Refining a minibinder against 5-hydroxyisourate hydrolase

The target was 5-hydroxyisourate hydrolase from Pelodiscus sinensis.

Target sequence: PLAASSYVTTHAVNTLTGLPAFGLAVHLFRLEGPEMQRMELLKSSTGGDGHPSLFWAPEQVKAGTYKLHFDTGRYWRQLGYASFYPYVEVVFTVTEQSQRLHIPLLLGPFSYTTYRES

Starting binder sequence: MSDDDDVVVLRIKLTLSGREIEFVHGFPRAETPVEVFPIEDDGHWKVRMRFLATGRSAPLLGPEAPSSSEDARAVAEAFQRMADEVARRR

Structure prediction before any mutation:
């Protein structure tokens, strides 16, 4: 399937419930140029399994700097919680030797963790 | 509350079971000091951070992370050291 060919994947878990974070907006950007200008590549939202419904197109195999933006403030507000962060962003580099990057997000209302194999 | 002085971001790169993994963990500075510890849950090793100012805690490793006791201890020790350094700065 196309998801197995993706270069960047993510999975969001709500740490208060221990369940997937459903309905979290996720945007993927490529940062280009001398001021690291953002080029939006993908806009999606996590589904019931915590994965975005659409993800990075597999034909876009380029080394470069990328950013995942998670609209965590809206996520928590819609659940009735105050959130310390208005959003969470993860900046990372894709190299020609990177085949796939999986960058899960553990999201709480006042803390977060991401990690990745490099 | 998005000011850098109000937020602690810990960035740690470790080699765990032959794999290089980079962690990024963010939390409010007001939650310092913290205690980071490994814990075994149903045969799987996890790592948690306890926020001593409020008594709250949060996981640092999810179900997809390595589960060995050795890896969990390495993660906990690295996060504790970095958190202690950041807590002393201000």
């Amino acid at each position: 399937p196309l998801a197995a060919s993706s270069y960047v994947t993510t999975h969001a878990v709500n740490t208060l419930t221990g369940l997937p974070a459903f309905g979290l907006a996720v945007h993927l950007f490529r940062l280009e140029g001398p001021e690291m200008q953002r080029m939006e590549l993908l806009k999606s939202s996590t589904g019931g399994d915590g994965h975005p419904s659409l993800f990075w197109a597999p034909e876009q195999v380029k080394a470069g700097t990328y950013k995942l933006h998670f609209d965590t403030g809206r996520y928590w507000r819609q659940l009735g919680y105050a959130s310390f962060y208005p959003y969470v962003e993860v900046v990372f580099t894709v190299t020609e030797q990177s085949q796939r990057l999986h960058i899960p997000l553990l999201l709480g209302p006042f803390s977060y963790t991401t990690y990745r194999e490099s | 509350m998005s000011d850098d002085d109000d937020v602690v971001v810990l960035r740690i790169k470790l080699t765990l079971s032959g794999r290089e993994i980079e962690f990024v963990h963010g939390f409010p500075r007001a939650e310092t000091p913290v205690e980071v510890f490994p814990i075994e849950d149903d045969g799987h090793w996890k790592v948690r951070m306890r926020f001593l100012a409020t008594g709250r805690s949060a996981p640092l490793l999810g179900p997809e992370a390595p589960s060995s006791s050795e890896d969990a201890r390495a993660v906990a020790e690295a996060f504790q050291r970095m958190a202690d350094e950041v807590a002393r700065r201000r």

All structures and binding effects described here were computed, and experiments would be needed to confirm them.

1. The first candidate carried S2P, in a binder loop where serine had no steady contact with the target. The substitution helped predicted binding, and this became the working design. Proline rested against the target's F84 and P86, and binder M1 reached target P86 and Y87, although binder G26 lost a backbone hydrogen bond to target Y85. A rigid, nonpolar ring probably suited this aromatic-rich target loop.

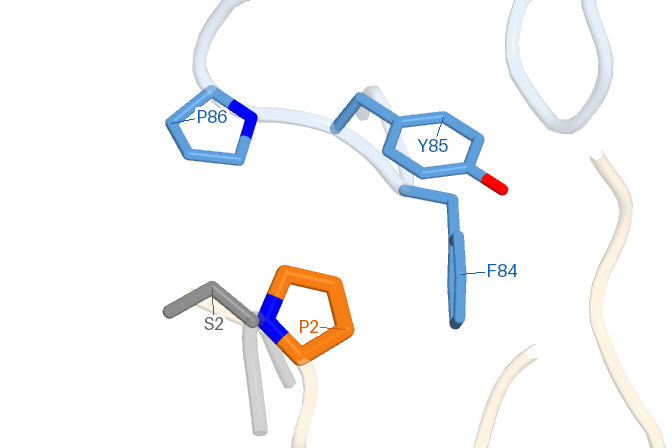
S2P beside target F84, Y85 and P86, with the old side chain gray, the new one orange and target residues blue. The close-ups each come from a single predicted structure, whose polar contacts are dashed; a bond that most other predictions lack is treated as absent in the text.

2. Next came F23R and A65V. Binder F23, on the second strand, lay against target Y115, which the binder's loop residue A65 only grazed. The variant was expected to bind far less tightly than the working design. It could not be placed reliably on the target. A charge in place of an aromatic contact may have been costly, but neither substitution was tested alone.

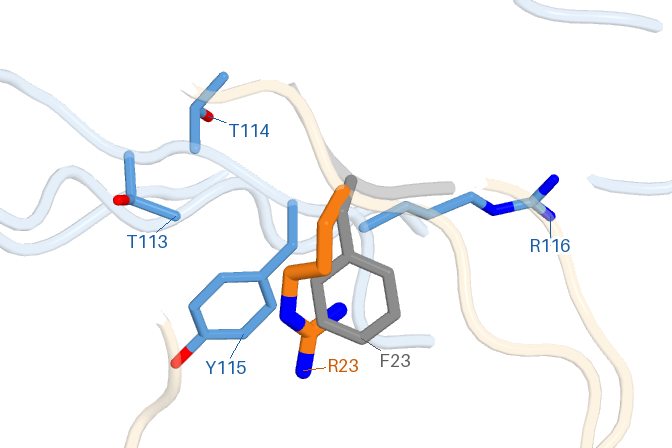
F23R with target T113, T114, Y115 and R116.

3. F27L was paired with A65L. The binder's F27 backbone hydrogen-bonded to target Y85, while A65 hardly reached target Y115. With both substitutions made, the binder was predicted to bind better, and both were kept. L27 preserved the backbone bond and L65 settled against Y115, though binder F51 lost touch with target F110. Leucine's longer reach at 65 offered a plausible explanation, but L27 may have contributed too.

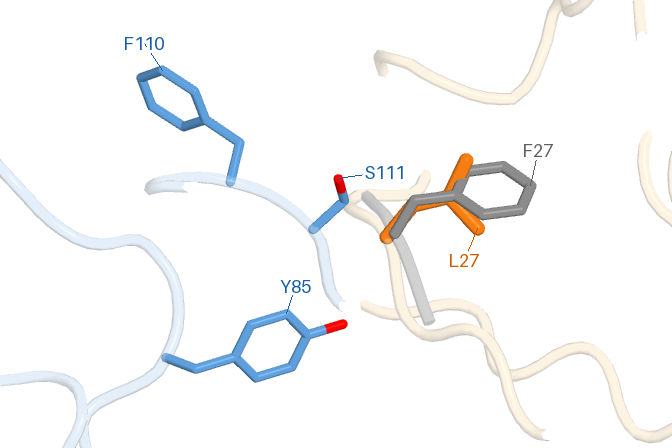
F27L with target Y85, F110 and S111.

4. I21V and F23I changed two binder strand residues that both leaned on target Y115. The pair hurt predicted binding and was dropped. I23 still met Y115, but V21 merely brushed target R116, E117 and S118. The smaller side chains probably covered the tyrosine less well.

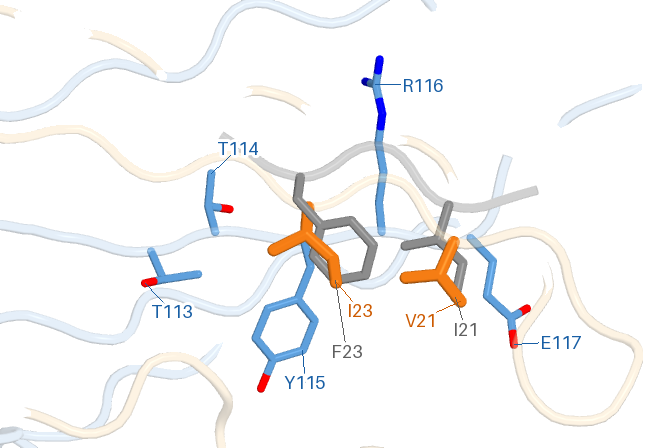
I21V and F23I with target T113, T114, Y115, R116 and E117.

5. This candidate combined R19V and G26Y. Binder R19 formed a salt bridge with target E117, and G26 paired its backbone with that of target Y112. The variant was expected to bind about as well as the working design, which stayed in place. V19 touched E117 without the salt bridge, while Y26 kept the backbone bond and lay against Y112. Binder P2 gained contact with target Y85, and binder P59 left target L106. Gains and losses may have cancelled.

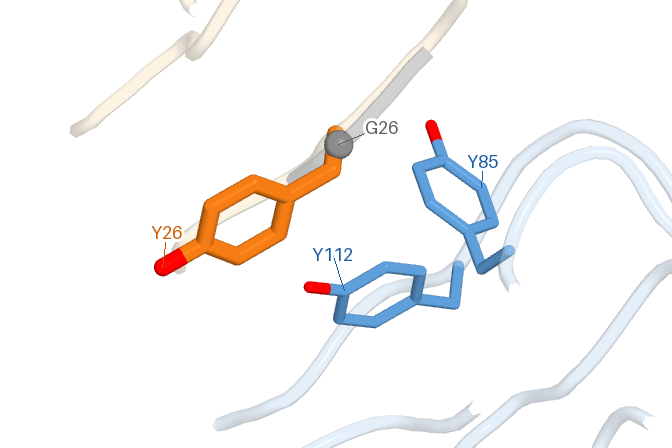
G26Y with target Y85 and Y112.

6. E20R and G62T altered binder residues whose backbones hydrogen-bonded to target S118 and Y115, respectively. With these made, the binder was predicted to bind about equally well, and neither was kept. R20 retained the backbone pairing but lost another bond to S118. T62 added a hydrogen bond to Y115 and reached target P104 and L106. Contacts also appeared with target T15 and H11, while binder M1 left target P86. The broader footprint brought no evident net benefit.

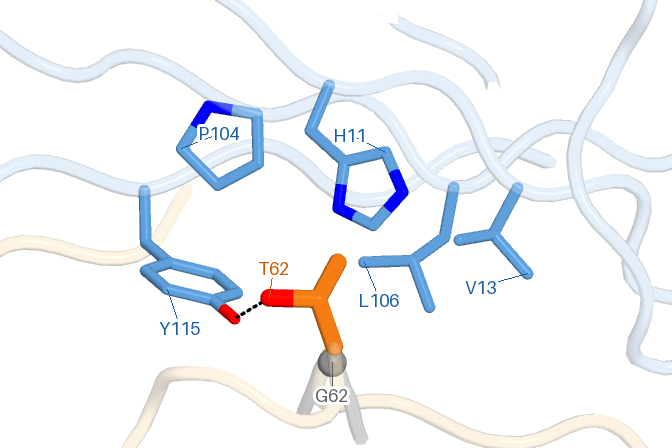
G62T with target H11, V13, P104, L106 and Y115.

7. G26R came with F51Y. Binder G26 held target Y112 through the backbone alone, and F51, on the fourth strand, just skimmed target S111. Together they helped computed binding and entered the working design. R26 kept the backbone pairing, lay along Y112 and made a further hydrogen bond to it. Y51 fitted against target F110 and S111 and hydrogen-bonded to the serine, presumably through its new hydroxyl. Binder P2 again gained target Y85, and P59 lost target L106. Both new side chains combined close packing with a polar bond, which likely explained the gain.

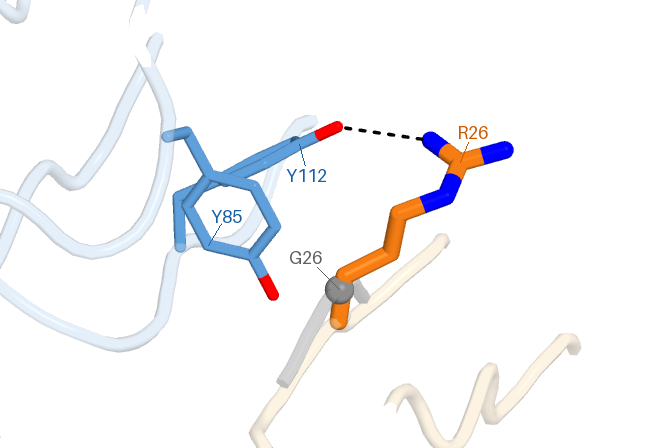
G26R with target Y85 and Y112.

8. E20D shortened a binder residue that hydrogen-bonded to target S118 through both backbone and side chain. The variant was expected to match the working design, near enough, and was not adopted. D20 kept only the backbone bonds, suggesting that the side-chain bond mattered little.

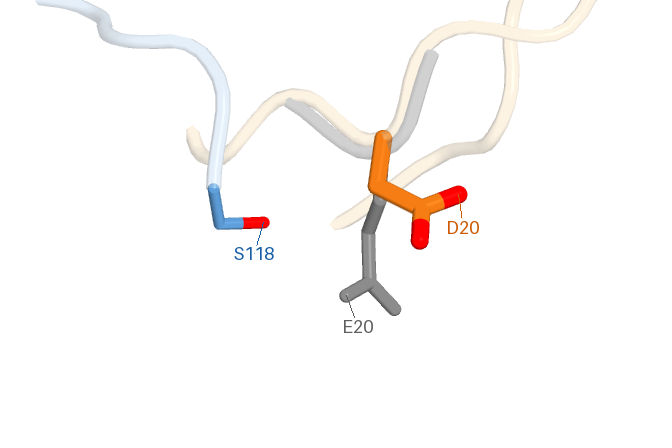
E20D with target S118.

9. P2Y was tried with the reversion L27F. Binder P2 sat against target F84 and Y85, and the L27 backbone bonded to Y85. With both changed, the binder was predicted to bind worse, so P2 and L27 stayed. Y2 touched target Y85 and P86 but not F84, and binder M1 lost target P86 and Y87. F27 kept its bond and met target S111, against which binder Y51 no longer packed. The bulkier rings may have displaced useful neighbours.

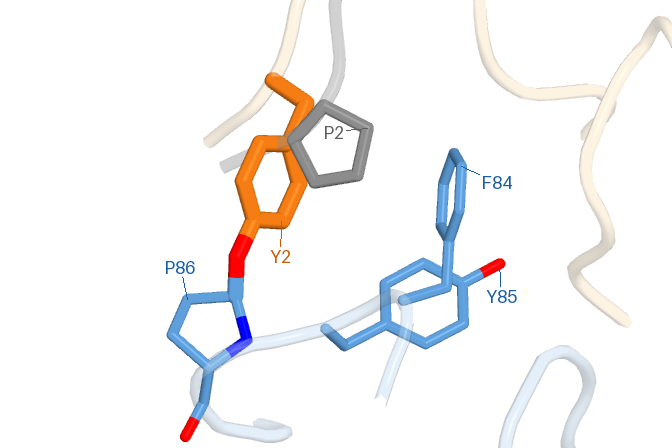
P2Y with target F84, Y85 and P86.

10. Y51A removed the binder ring that contacted target F110 and S111 and hydrogen-bonded to the latter. It hurt predicted binding and was set aside. Alanine made no lasting contact, and packing also lapsed between binder H25 and target Y112, and between binder L61 and target Y115. This single substitution indicated that the tyrosine contributed, though it did not separate ring from hydroxyl.

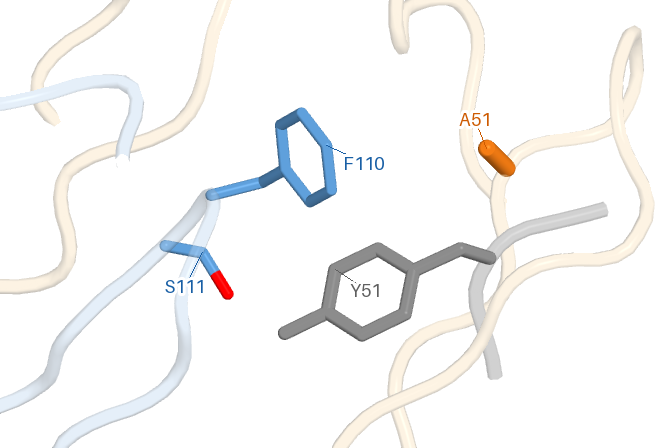
Y51A with target F110 and S111.

11. P2V and P28L replaced two binder prolines, the first touching target F84 and Y85, the second target F84 and F110. The variant was expected to bind far less tightly than the working design. No dependable complex emerged, so there were no contacts to interpret. Proline's compact shape or backbone constraint may have mattered at either site.

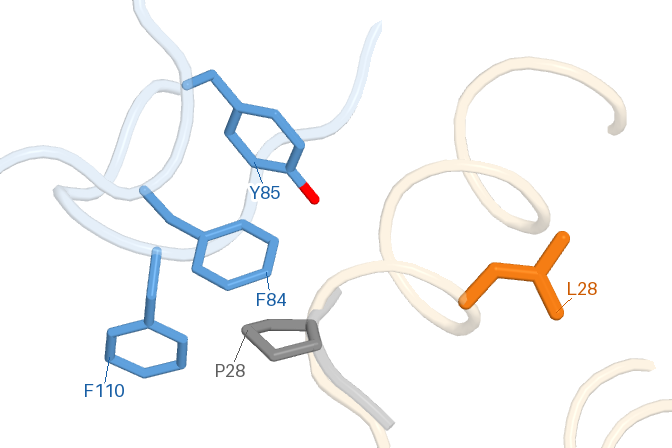
P28L, laid onto the earlier design's pose, with target F84, Y85 and F110.

12. E64Y changed a binder loop residue that lay against target Y115 and hydrogen-bonded to it. With tyrosine there, the binder was predicted to bind worse, and glutamate stayed. Y64 only grazed target H102, and binder L61 also lost Y115. The stiff ring apparently could not reproduce the flexible glutamate's fit.

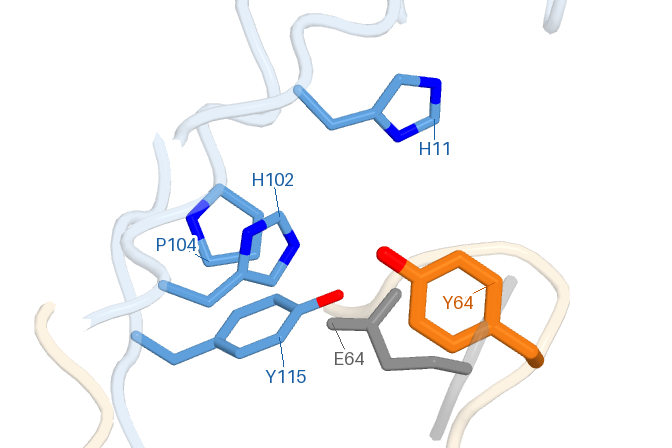
E64Y with target H11, H102, P104 and Y115.

13. R19V returned, now with L61G. Binder R19 touched target E117, and L61, on the fifth strand, touched target Y115. The pair hurt modelled binding and was discarded. V19 still met E117, joined by binder I21, but G61 only brushed target L106, and some packing against target F84, Y112 and S111 disappeared. Since R19V had been tolerated in another pairing, the likelier cause was glycine, which removed a nonpolar contact and may have loosened the strand.

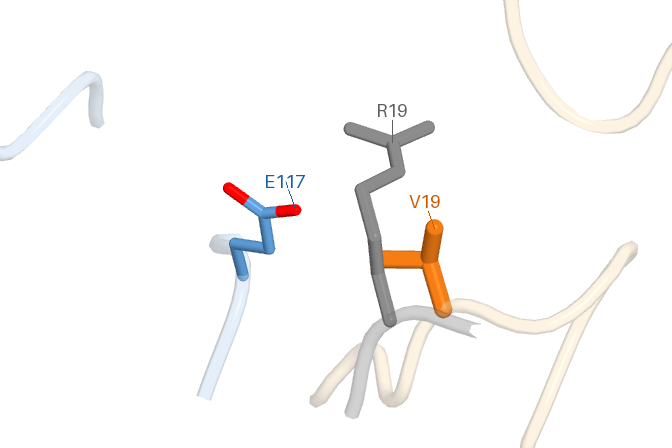
R19V with target E117.

14. E22L altered a binder residue paired backbone to backbone with target R116. The variant was expected to bind about as well as the working design and was not carried forward. L22 kept the pairing, although binder H25 and L61 lost their packing against target Y112 and Y115, respectively. A negative charge at 22 seemed dispensable.

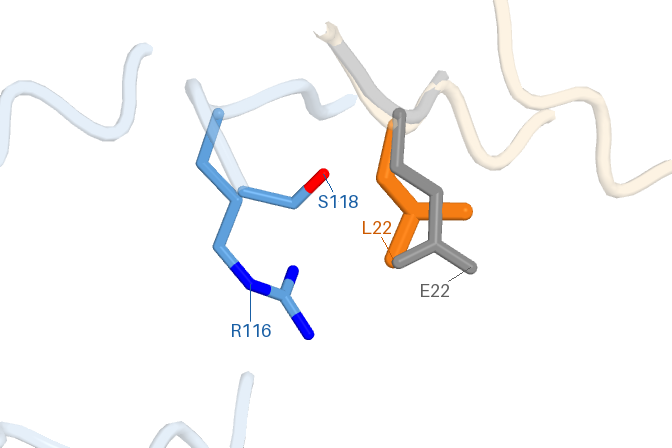
E22L with target R116 and S118.

15. E22D was combined with H25V. Binder E22 paired with target R116, while H25 lay against target Y112 and hydrogen-bonded to its backbone and to target T113. With both made, the binder was predicted to bind far worse. D22 kept the pairing and added a bond to target S118, but V25 simply touched T113. New contacts formed elsewhere with target T15 and T113, and binder Y51 lost its packing against target S111. Losing histidine's hydrogen bonds was the likely problem, though aspartate, a poor strand former, could have shared the blame.

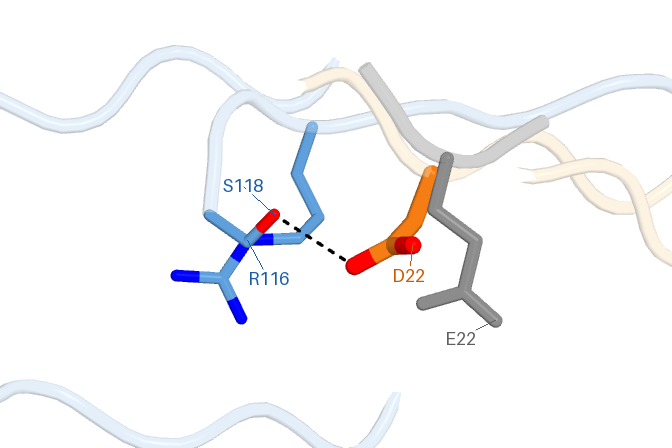
E22D with target R116 and S118.

16. R19H and E22W changed the binder's neighbours of target E117 and R116, respectively. They neither helped nor hurt predicted binding appreciably, and the working design stood. H19 added a hydrogen bond to E117, while W22 kept its backbone pairing and reached target S118. Extra contacts at this end of the target strand appeared to be worth little.

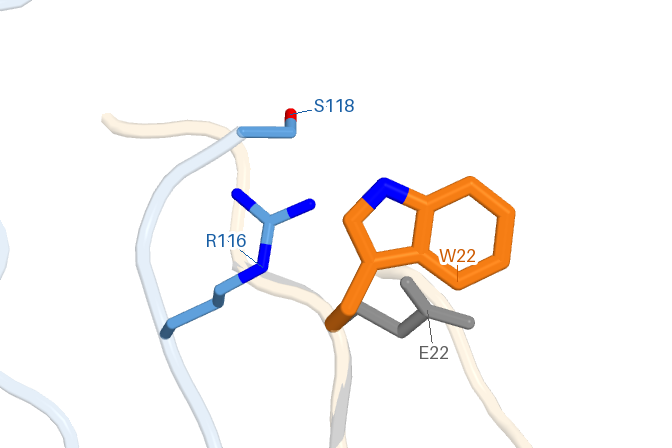
E22W with target R116 and S118.

17. E20R was paired with P28D. Binder E20 hydrogen-bonded to target S118, and P28 nestled against target F84 and F110. The variant was expected to bind far less tightly than the working design, and its position on the target was uncertain. E20R had been tolerated alongside G62T, so suspicion fell on P28D, which put a charge where proline had met aromatic rings.

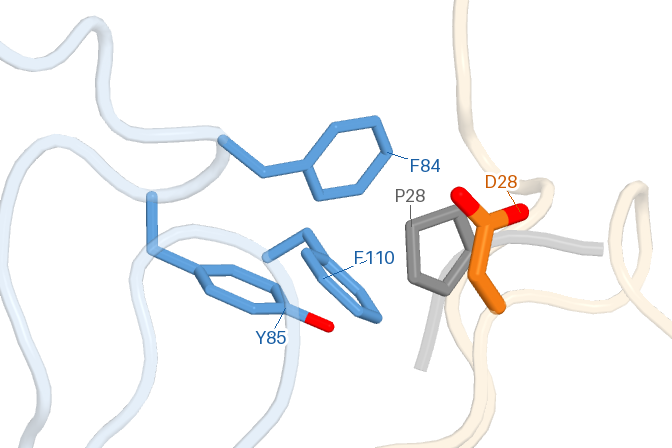
P28D, laid onto the earlier design's pose, with target F84, Y85 and F110.

The best design overall was the seventh candidate, carrying S2P, G26R, F27L, F51Y and A65L. It was predicted to bind far better than the starting binder, with a confidently modelled interface.

Final binder sequence: MPDDDDVVVLRIKLTLSGREIEFVHRLPRAETPVEVFPIEDDGHWKVRMRYLATGRSAPLLGPELPSSSEDARAVAEAFQRMADEVARRR

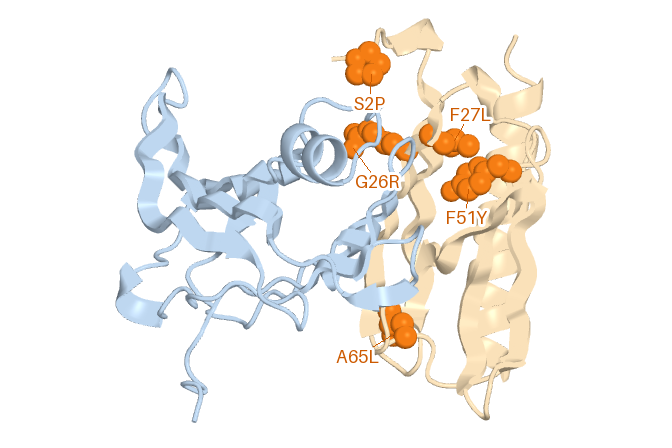
The final complex, with the target pale blue, the binder pale orange and side chains that differ from the start as orange spheres.

The predictions favored a binder whose second strand paired with the target's backbone, through binder positions 20, 22, 24 and 26 opposite target S118, R116, T114 and Y112. Side chains at binder 19, 20 and 22 tolerated several replacements without gain. Further along, the favored residues could both pack and hydrogen-bond: binder H25 and R26 at target Y112, and binder Y51 at target S111.

Two aromatic target patches flanked that pairing. Around target F84, Y85 and F110, the predictions favored compact prolines at binder 2 and 28, with leucine at 27. Around target Y115, they favored sizeable nonpolar side chains at binder 21, 23, 61 and 65, plus a hydrogen-bonding glutamate at 64. They argued against stripping the ring from binder 51 or putting tyrosine at 64. On the less direct evidence of paired substitutions, they also argued against replacing binder P28 or H25, placing a charge at 23, or shrinking the side chains around target Y115.